# Design review: a minibinder for the protease Prp

The target was the ribosomal processing cysteine protease Prp from Spirochaetota.

Target sequence: MITVMFNVYANGLLNTITISGHAEFDKKGKDIVCAAVSVLIQTFYMTLKQLDGLIVNLIDDKVFSVTIENDFKNYTETLYGICSFLLTGIYLLKKNYPDYIKIINKGVNNGTS

Starting binder sequence: MSKISLAKIIHYATYVKIEMANNDDDDPREVLRRLLESEMGRELREKLEEKDMSEEEFVEEVLERL

Folding the sequences together gives this model.
Amino acid sequence: MITVMFNVYANGLLNTITISGHAEFDKKGKDIVCAAVSVLIQTFYMTLKQLDGLIVNLIDDKVFSVTIENDFKNYTETLYGICSFLLTGIYLLKKNYPDYIKIINKGVNNGTS
Amino acid sequence: MSKISLAKIIHYATYVKIEMANNDDDDPREVLRRLLESEMGRELREKLEEKDMSEEEFVEEVLERL
């Protein structure tokens, strides 16, 4: 099972999204669910990196995690579009492969910064 | 004061879809109401209070995108 966990800012934009686990839909190297999630999240990261001045952090270790820092510059509307696209893709995978995808919305991180 | 953008409407519609898919919830209006009352809807509630768009108008726009 793949777990998609995210938290958001008070304006609804994604703060951190983390991908962990394996779908186990098929054999390693043939798993179309794992491949689809991988393409979605990597494309998301690469698209964000094109926005000059936006601070985006990547963790690529046992989990794959992308964080957008809370200085959106003039990109807020663009980010709604980019984040919407990603989340729609994750939703479609959950609809089509409900036993292989778990989605956790952690809500607003009312944290320190 | 800016209006509630289409991009933001679509973004919240996506959250409603995700919540319904996770919770086997058949009432998208109630899901959206819960999102609006949560902290992730705080800035949106503030803009609706400024009367850029009524809450009823916003709800209808979101439901059209489900």

All structures, and all gains, losses and ties in binding, were computed rather than measured.

## Step 1: Lys17Arg

Lys17, in the binder's first helix, lay against the target's Tyr91 and was replaced with arginine. The change was predicted to be about neutral for binding, so the starting design remained the baseline, the best design so far.

Arg17 met the same tyrosine and found no new partner. Both side chains are long and positively charged, which probably let them do the same job here.

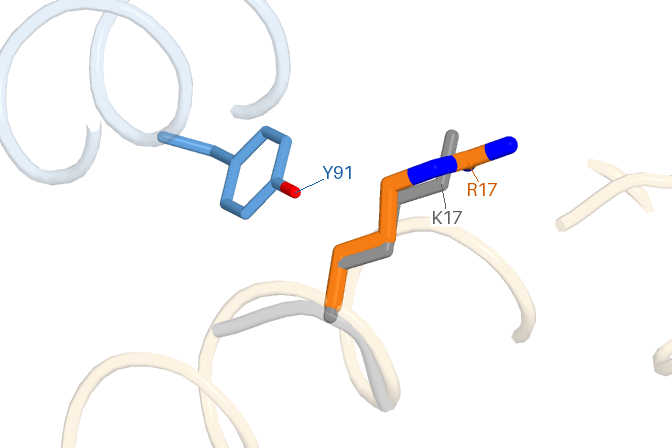
Lys17Arg beside the target's Tyr91, with the old side chain in gray, the new one in orange and the target residue in blue. The close-ups each come from a single predicted structure, whose polar contacts are dashed; the text counts only contacts that most of the models share.

## Step 2: Met40Trp

Tryptophan replaced Met40, which touched the target's Val8 from the binder's third helix. Met40Trp appeared detrimental to predicted binding and was not kept.

Trp40 rested on the target's Gly12 and Val108 instead, and the binder's Asn22 lost its packing against the target's Ile103. The rigid indole may have fitted these loops less easily than flexible methionine.

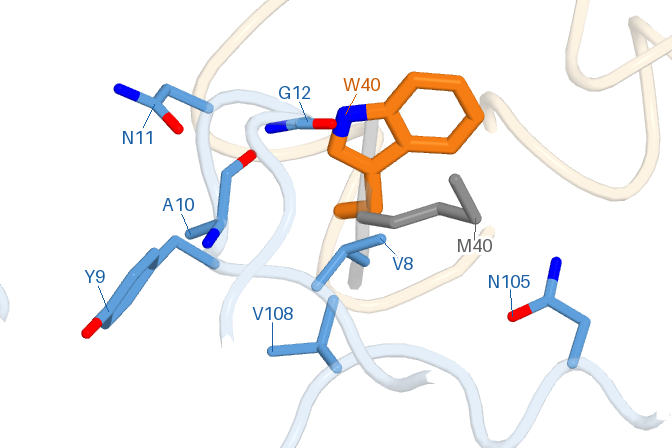
Met40Trp among target residues including Val8, Ala10, Gly12 and Val108.

## Step 3: Ile18Leu

Ile18, in the binder's first helix, contacted the target's Leu87 and Ile103. With leucine in its place, the binder was expected to bind better, and Ile18Leu entered the baseline.

On the target, Leu18 kept Ile103, left Leu87 and reached Phe6, Ile90 and Tyr91. The binder's His11 also settled against the target's Gly12 and Ser84. Moving the side chain's branch one carbon away from the backbone probably gave a better fit to this hydrophobic patch between helix and strands, with no added volume.

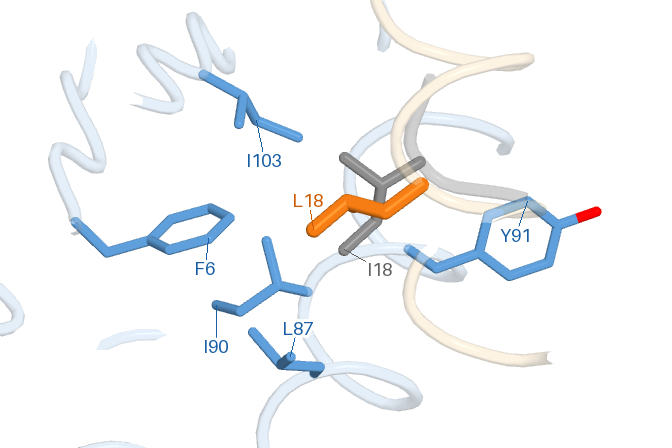
Ile18Leu with the target's Phe6, Leu87, Ile90, Tyr91 and Ile103.

## Step 4: His11Tyr

Tyrosine replaced the binder's His11, a first-helix residue that hydrogen-bonded to the backbone of the target's Gly12 and lay against Gly12, Tyr80, Cys83 and Ser84. Placed in the baseline, His11Tyr seemed unfavorable to modelled binding and was set aside.

Tyr11 retained those contacts, reached the target's Leu87 and made a backbone hydrogen bond to its Ser84. Elsewhere, the binder's Tyr12 gained a hydrogen bond to the target's Asn11 backbone, but the binder's Thr14 lost its bond to Ser84. The larger ring may have disturbed a polar arrangement worth more than the added contacts.

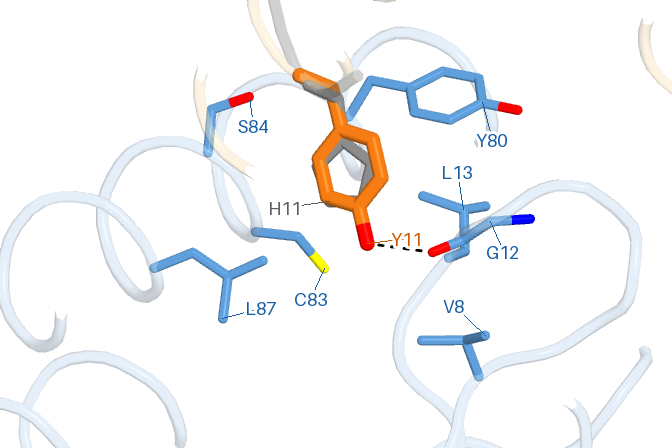
His11Tyr with target residues including Gly12, Tyr80, Cys83, Ser84 and Leu87.

## Step 5: Lys17Arg

The binder's Lys17, still against the target's Tyr91, was again replaced with arginine, now next to Leu18. The change was predicted to hurt binding, and lysine stayed.

Arg17 kept the tyrosine contact, but the binder's His11 lost its packing with the target's Gly12 and Ser84. That packing had arrived only with Leu18, which may explain why a replacement that was neutral in the starting design now carried a cost.

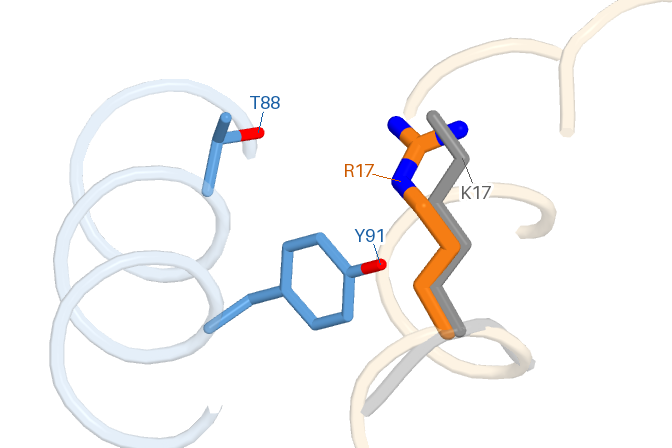
Lys17Arg near the target's Thr88 and Tyr91.

## Step 6: Lys8Glu

Glutamate reversed the charge of Lys8, which rested on the target's Tyr80 from early in the binder's first helix. Lys8Glu appeared detrimental to computed binding and was dropped.

Glu8 stayed against Tyr80 and added a hydrogen bond to it, but also sat close to the target's Glu77. Repulsion between the carboxylates, along with looser packing of the binder's His11, plausibly outweighed this bond and the contacts gained elsewhere.

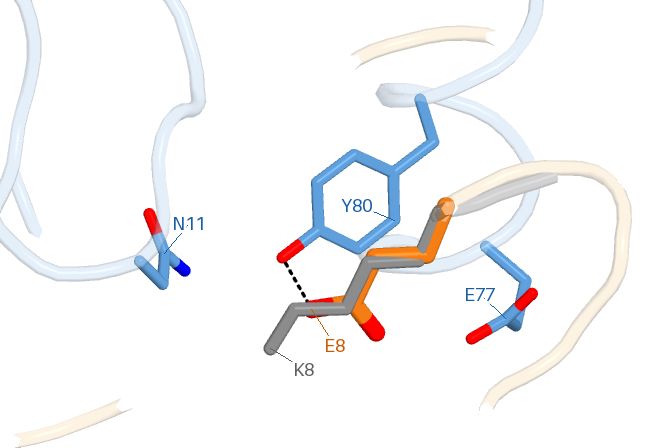
Lys8Glu with the target's Asn11, Glu77 and Tyr80.

## Step 7: Lys8Leu

The same binder lysine, beside the target's Tyr80, was replaced with leucine. With Lys8Leu, the binder was expected to bind far worse, so the baseline kept Lys8.

Leu8 still touched Tyr80, suggesting that hydrophobic contact alone was not enough. Both replacements at this position removed a positive charge near the target's Glu77, a plausible shared cause. The contacts did not clearly explain why leucine cost so much.

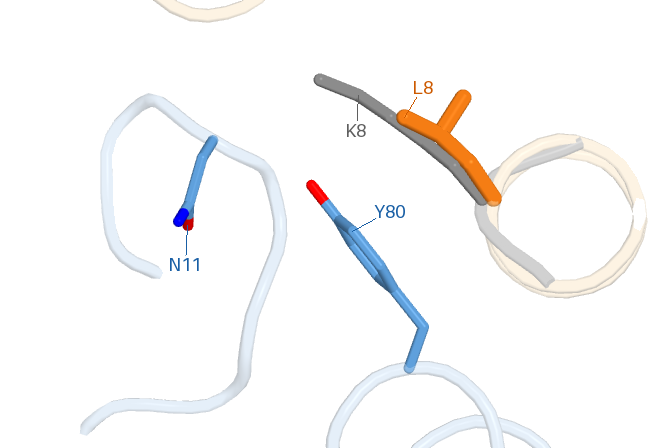
Lys8Leu with the target's Asn11 and Tyr80.

## Step 8: Asn22Gly

Glycine replaced Asn22, in the binder's first helix, which touched the target's Ile103 and hydrogen-bonded to its backbone. In the baseline, Asn22Gly seemed unfavorable to predicted binding and was not adopted.

Gly22 had no lasting contact with the target. Hydrogen bonds also shifted further along the binder helix, where His11 and Tyr12 gained some and Thr14 lost its link to the target's Ser84. The likely cost was a missing anchor to the target's strand, perhaps compounded by glycine's tendency to destabilize helices.

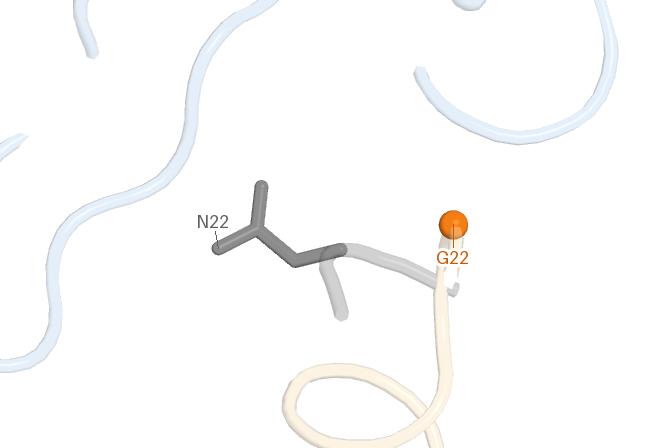
Asn22Gly, with the old binder overlaid on the new pose and no target residue near enough to be drawn.

## Step 9: Glu39Asp

Glu39, in the binder's third helix, leaned on the target's Val108 and was shortened to aspartate. The change was computed to hurt binding, leaving the baseline as it was.

Asp39 still reached Val108, but the binder's Met40 traded the target's Ala10 for Val8, and the binder's His11 lost some packing. Since the charge was unchanged, the shorter reach may have altered how the binder sat against the loops.

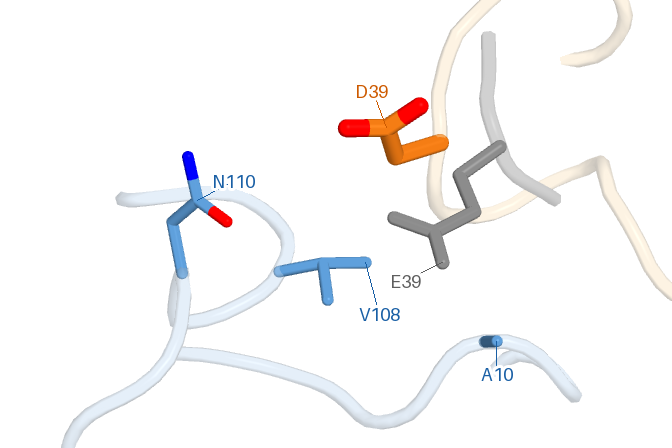
Glu39Asp with the target's Ala10, Val108 and Asn110.

## Step 10: Ile10Thr

Threonine replaced Ile10, a residue of the binder's first helix that only grazed the target's Ser84. Ile10Thr appeared detrimental to modelled binding and was discarded.

Thr10 remained just as peripheral. However, the binder's His11 and Met40 both lost packing against the target's Gly12, and His11 also eased away from Ser84. The effect was probably indirect, with a smaller, more polar residue giving the helix less support.

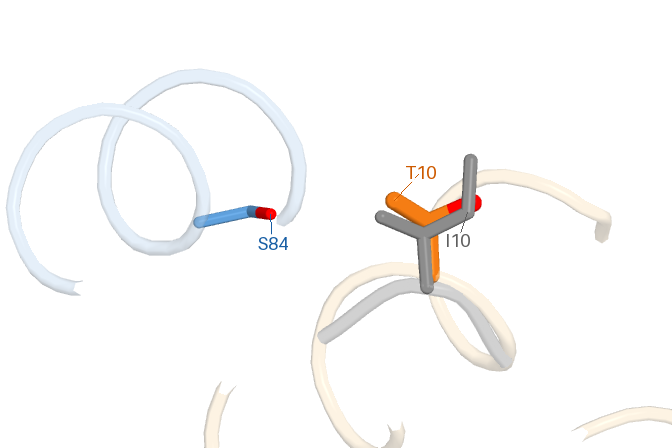
Ile10Thr beside the target's Ser84.

## Step 11: Glu19Asn

Glu19, in the binder's first helix, lay against the target's Asn105 and hydrogen-bonded to it. With asparagine there, the binder was predicted to bind far worse, and glutamate was retained.

Asn19 kept a hydrogen bond to Asn105 but lost the packing, and the binder's His11 loosened while its Tyr12 and Tyr15 gained contacts. Glutamate's length or charge may have mattered, though these modest shifts did not account for so large a drop.

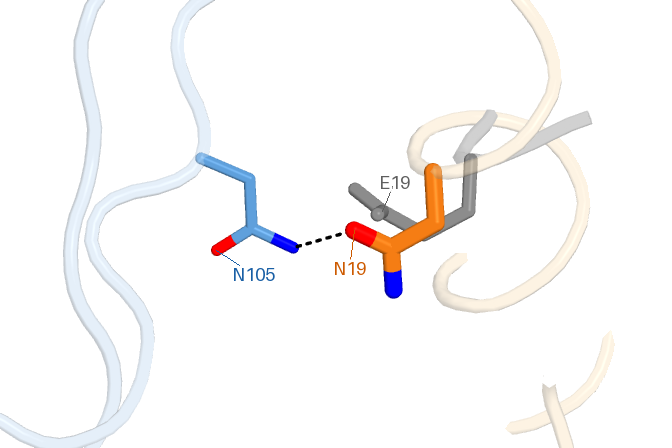
Glu19Asn beside the target's Asn105.

## Step 12: Glu43Ala

Alanine replaced Glu43, which reached from the binder's third helix to the target's Ala10 and Asn11. Introduced into the baseline, Glu43Ala seemed unfavorable to computed binding and went no further.

Ala43 touched only Ala10, and the binder's His11 again lost packing with the target's Gly12 and Ser84. A methyl group was probably too short to cover this stretch of loop.

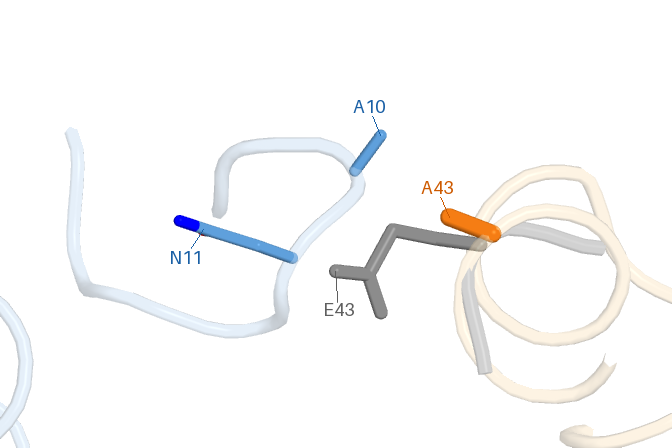
Glu43Ala with the target's Ala10 and Asn11.

## Step 13: Tyr15Phe

Tyr15, in the binder's first helix, touched the target's Val8 and hydrogen-bonded to its Asn105. The change to phenylalanine, which removed only the hydroxyl, was predicted to hurt binding and was not carried forward.

Phe15 nestled among the target's Phe6, Val8, Gly12 and Leu87. Its bond to Asn105 was gone, however, as was the one from the binder's Glu19. Broader hydrophobic contact apparently did not make up for these polar links.

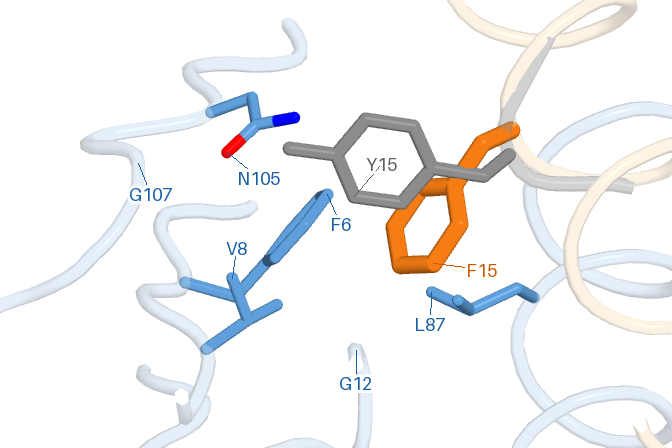
Tyr15Phe with target residues including Phe6, Val8, Gly12, Leu87 and Asn105.

## Step 14: Thr14Tyr

Tyrosine replaced the binder's Thr14, a first-helix residue that hydrogen-bonded to the target's Ser84 and sat against its Leu87 and Thr88. Thr14Tyr appeared strongly detrimental to predicted binding and was rejected.

Tyr14 kept Leu87 and Thr88 and extended to the target's Tyr91, but the Ser84 bond disappeared. Tyrosine carries its hydroxyl much farther from the backbone than threonine does, and its ring was probably too bulky where the binder and target helices met.

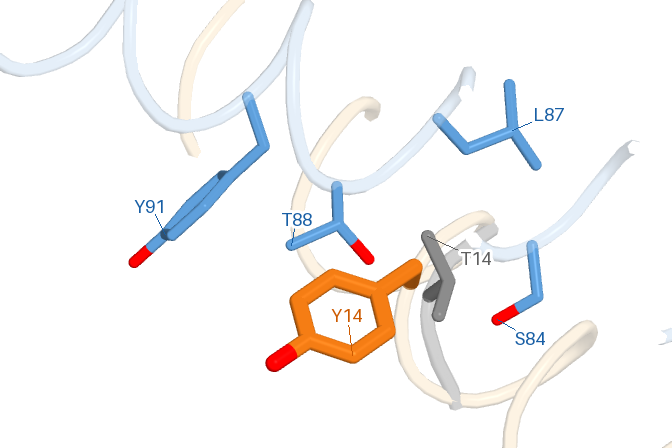
Thr14Tyr with the target's Ser84, Leu87, Thr88 and Tyr91.

## Step 15: Leu18Tyr

The binder's Leu18, seated among the target's Phe6, Ile90, Tyr91 and Ile103, was replaced with tyrosine. With Leu18Tyr, the binder was expected to bind far worse, so leucine stayed.

The binder could not be placed reliably on the target, which left no new contacts to interpret. A site that accommodated isoleucine and favored leucine may have lacked room for an aromatic ring, or a partner for its hydroxyl.

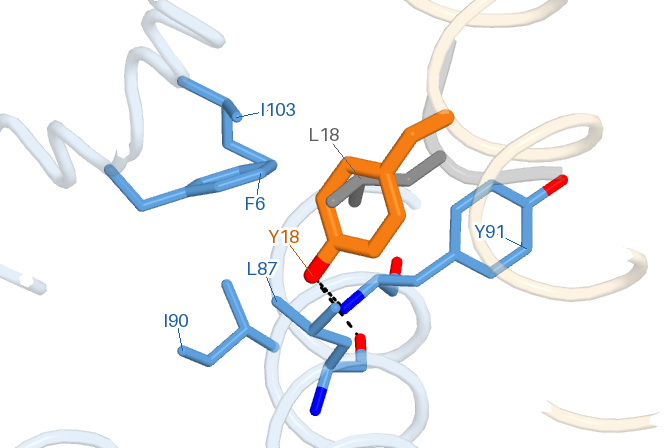
Leu18Tyr with the target's Phe6, Leu87, Ile90, Tyr91 and Ile103.

## Step 16: Ala21Val

Valine replaced Ala21, which touched the target's Tyr91 from late in the binder's first helix. Placed in the baseline, Ala21Val seemed favorable to predicted binding and was carried forward alongside Leu18.

Val21 kept Tyr91 and also reached the target's Lys94 and Lys95. Lysine has a long hydrocarbon stem beneath its charged tip, so the added methyl groups probably filled spare room against a partly nonpolar surface.

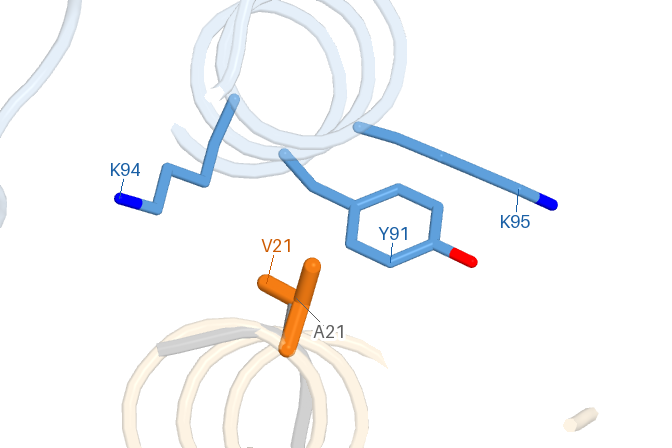
Ala21Val with the target's Tyr91, Lys94 and Lys95.

## Step 17: Thr14Leu

The binder's Thr14, still bonded to the target's Ser84 and touching its Leu87 and Thr88, was replaced with leucine. The change was computed to hurt binding relative to the new baseline and was not kept.

Leu14 touched the same residues but could not form the hydrogen bond. The binder's Leu18 lost the target's Phe6 and Ile90, while the binder's Tyr15 moved its hydrogen bond from the target's Asn105 to the Gly12 backbone. As with tyrosine, the likely fault was extra bulk combined with the loss of a well-placed hydroxyl.

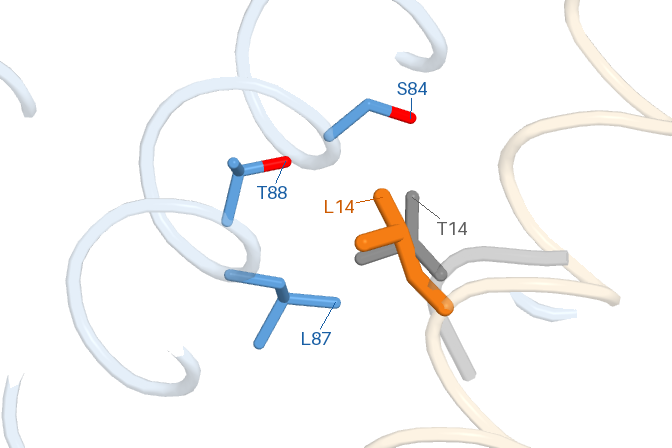
Thr14Leu with the target's Ser84, Leu87 and Thr88.

## The resulting design and what the target wants

The best design carried Ile18Leu and Ala21Val. It was predicted to bind far better than the starting design, and its interface was modelled with confidence.

Final binder sequence: MSKISLAKIIHYATYVKLEMVNNDDDDPREVLRRLLESEMGRELREKLEEKDMSEEEFVEEVLERL

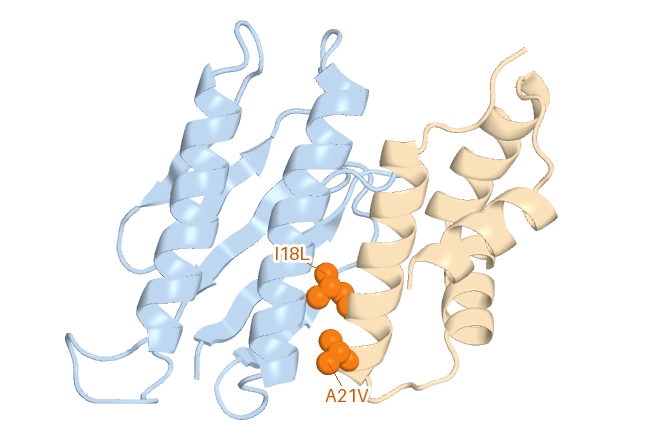
The final complex, with the target in pale blue, the binder in pale orange and the Ile18Leu and Ala21Val side chains as orange spheres.

The predictions favored an interface carried mainly by the binder's first helix, with modestly sized aliphatic side chains at two positions. Leu18 suited the target's Phe6, Ile90, Tyr91 and Ile103, and Val21 suited its Tyr91, Lys94 and Lys95.

Around these, they favored polar binder residues of particular reach: His11 for the target's Gly12 backbone, Thr14 for its Ser84, Tyr15 and Glu19 for its Asn105, and Asn22 for its Ile103 backbone. Lysine was preferred at binder position 8, near the target's Tyr80 and Glu77, and arginine offered no gain over the binder's Lys17. In the binder's third helix, the long, flexible Glu39, Met40 and Glu43 fared better against the target's loops than the alternatives tried.

The predictions argued against larger rings at binder positions 11, 14, 18 and 40, leucine at 14, loss of the positive charge at 8 or the hydroxyl at 15, and smaller side chains at 10, 19, 22, 39 and 43. Added contacts alone were a poor guide, since the favored replacements extended hydrophobic packing without giving up a polar side chain.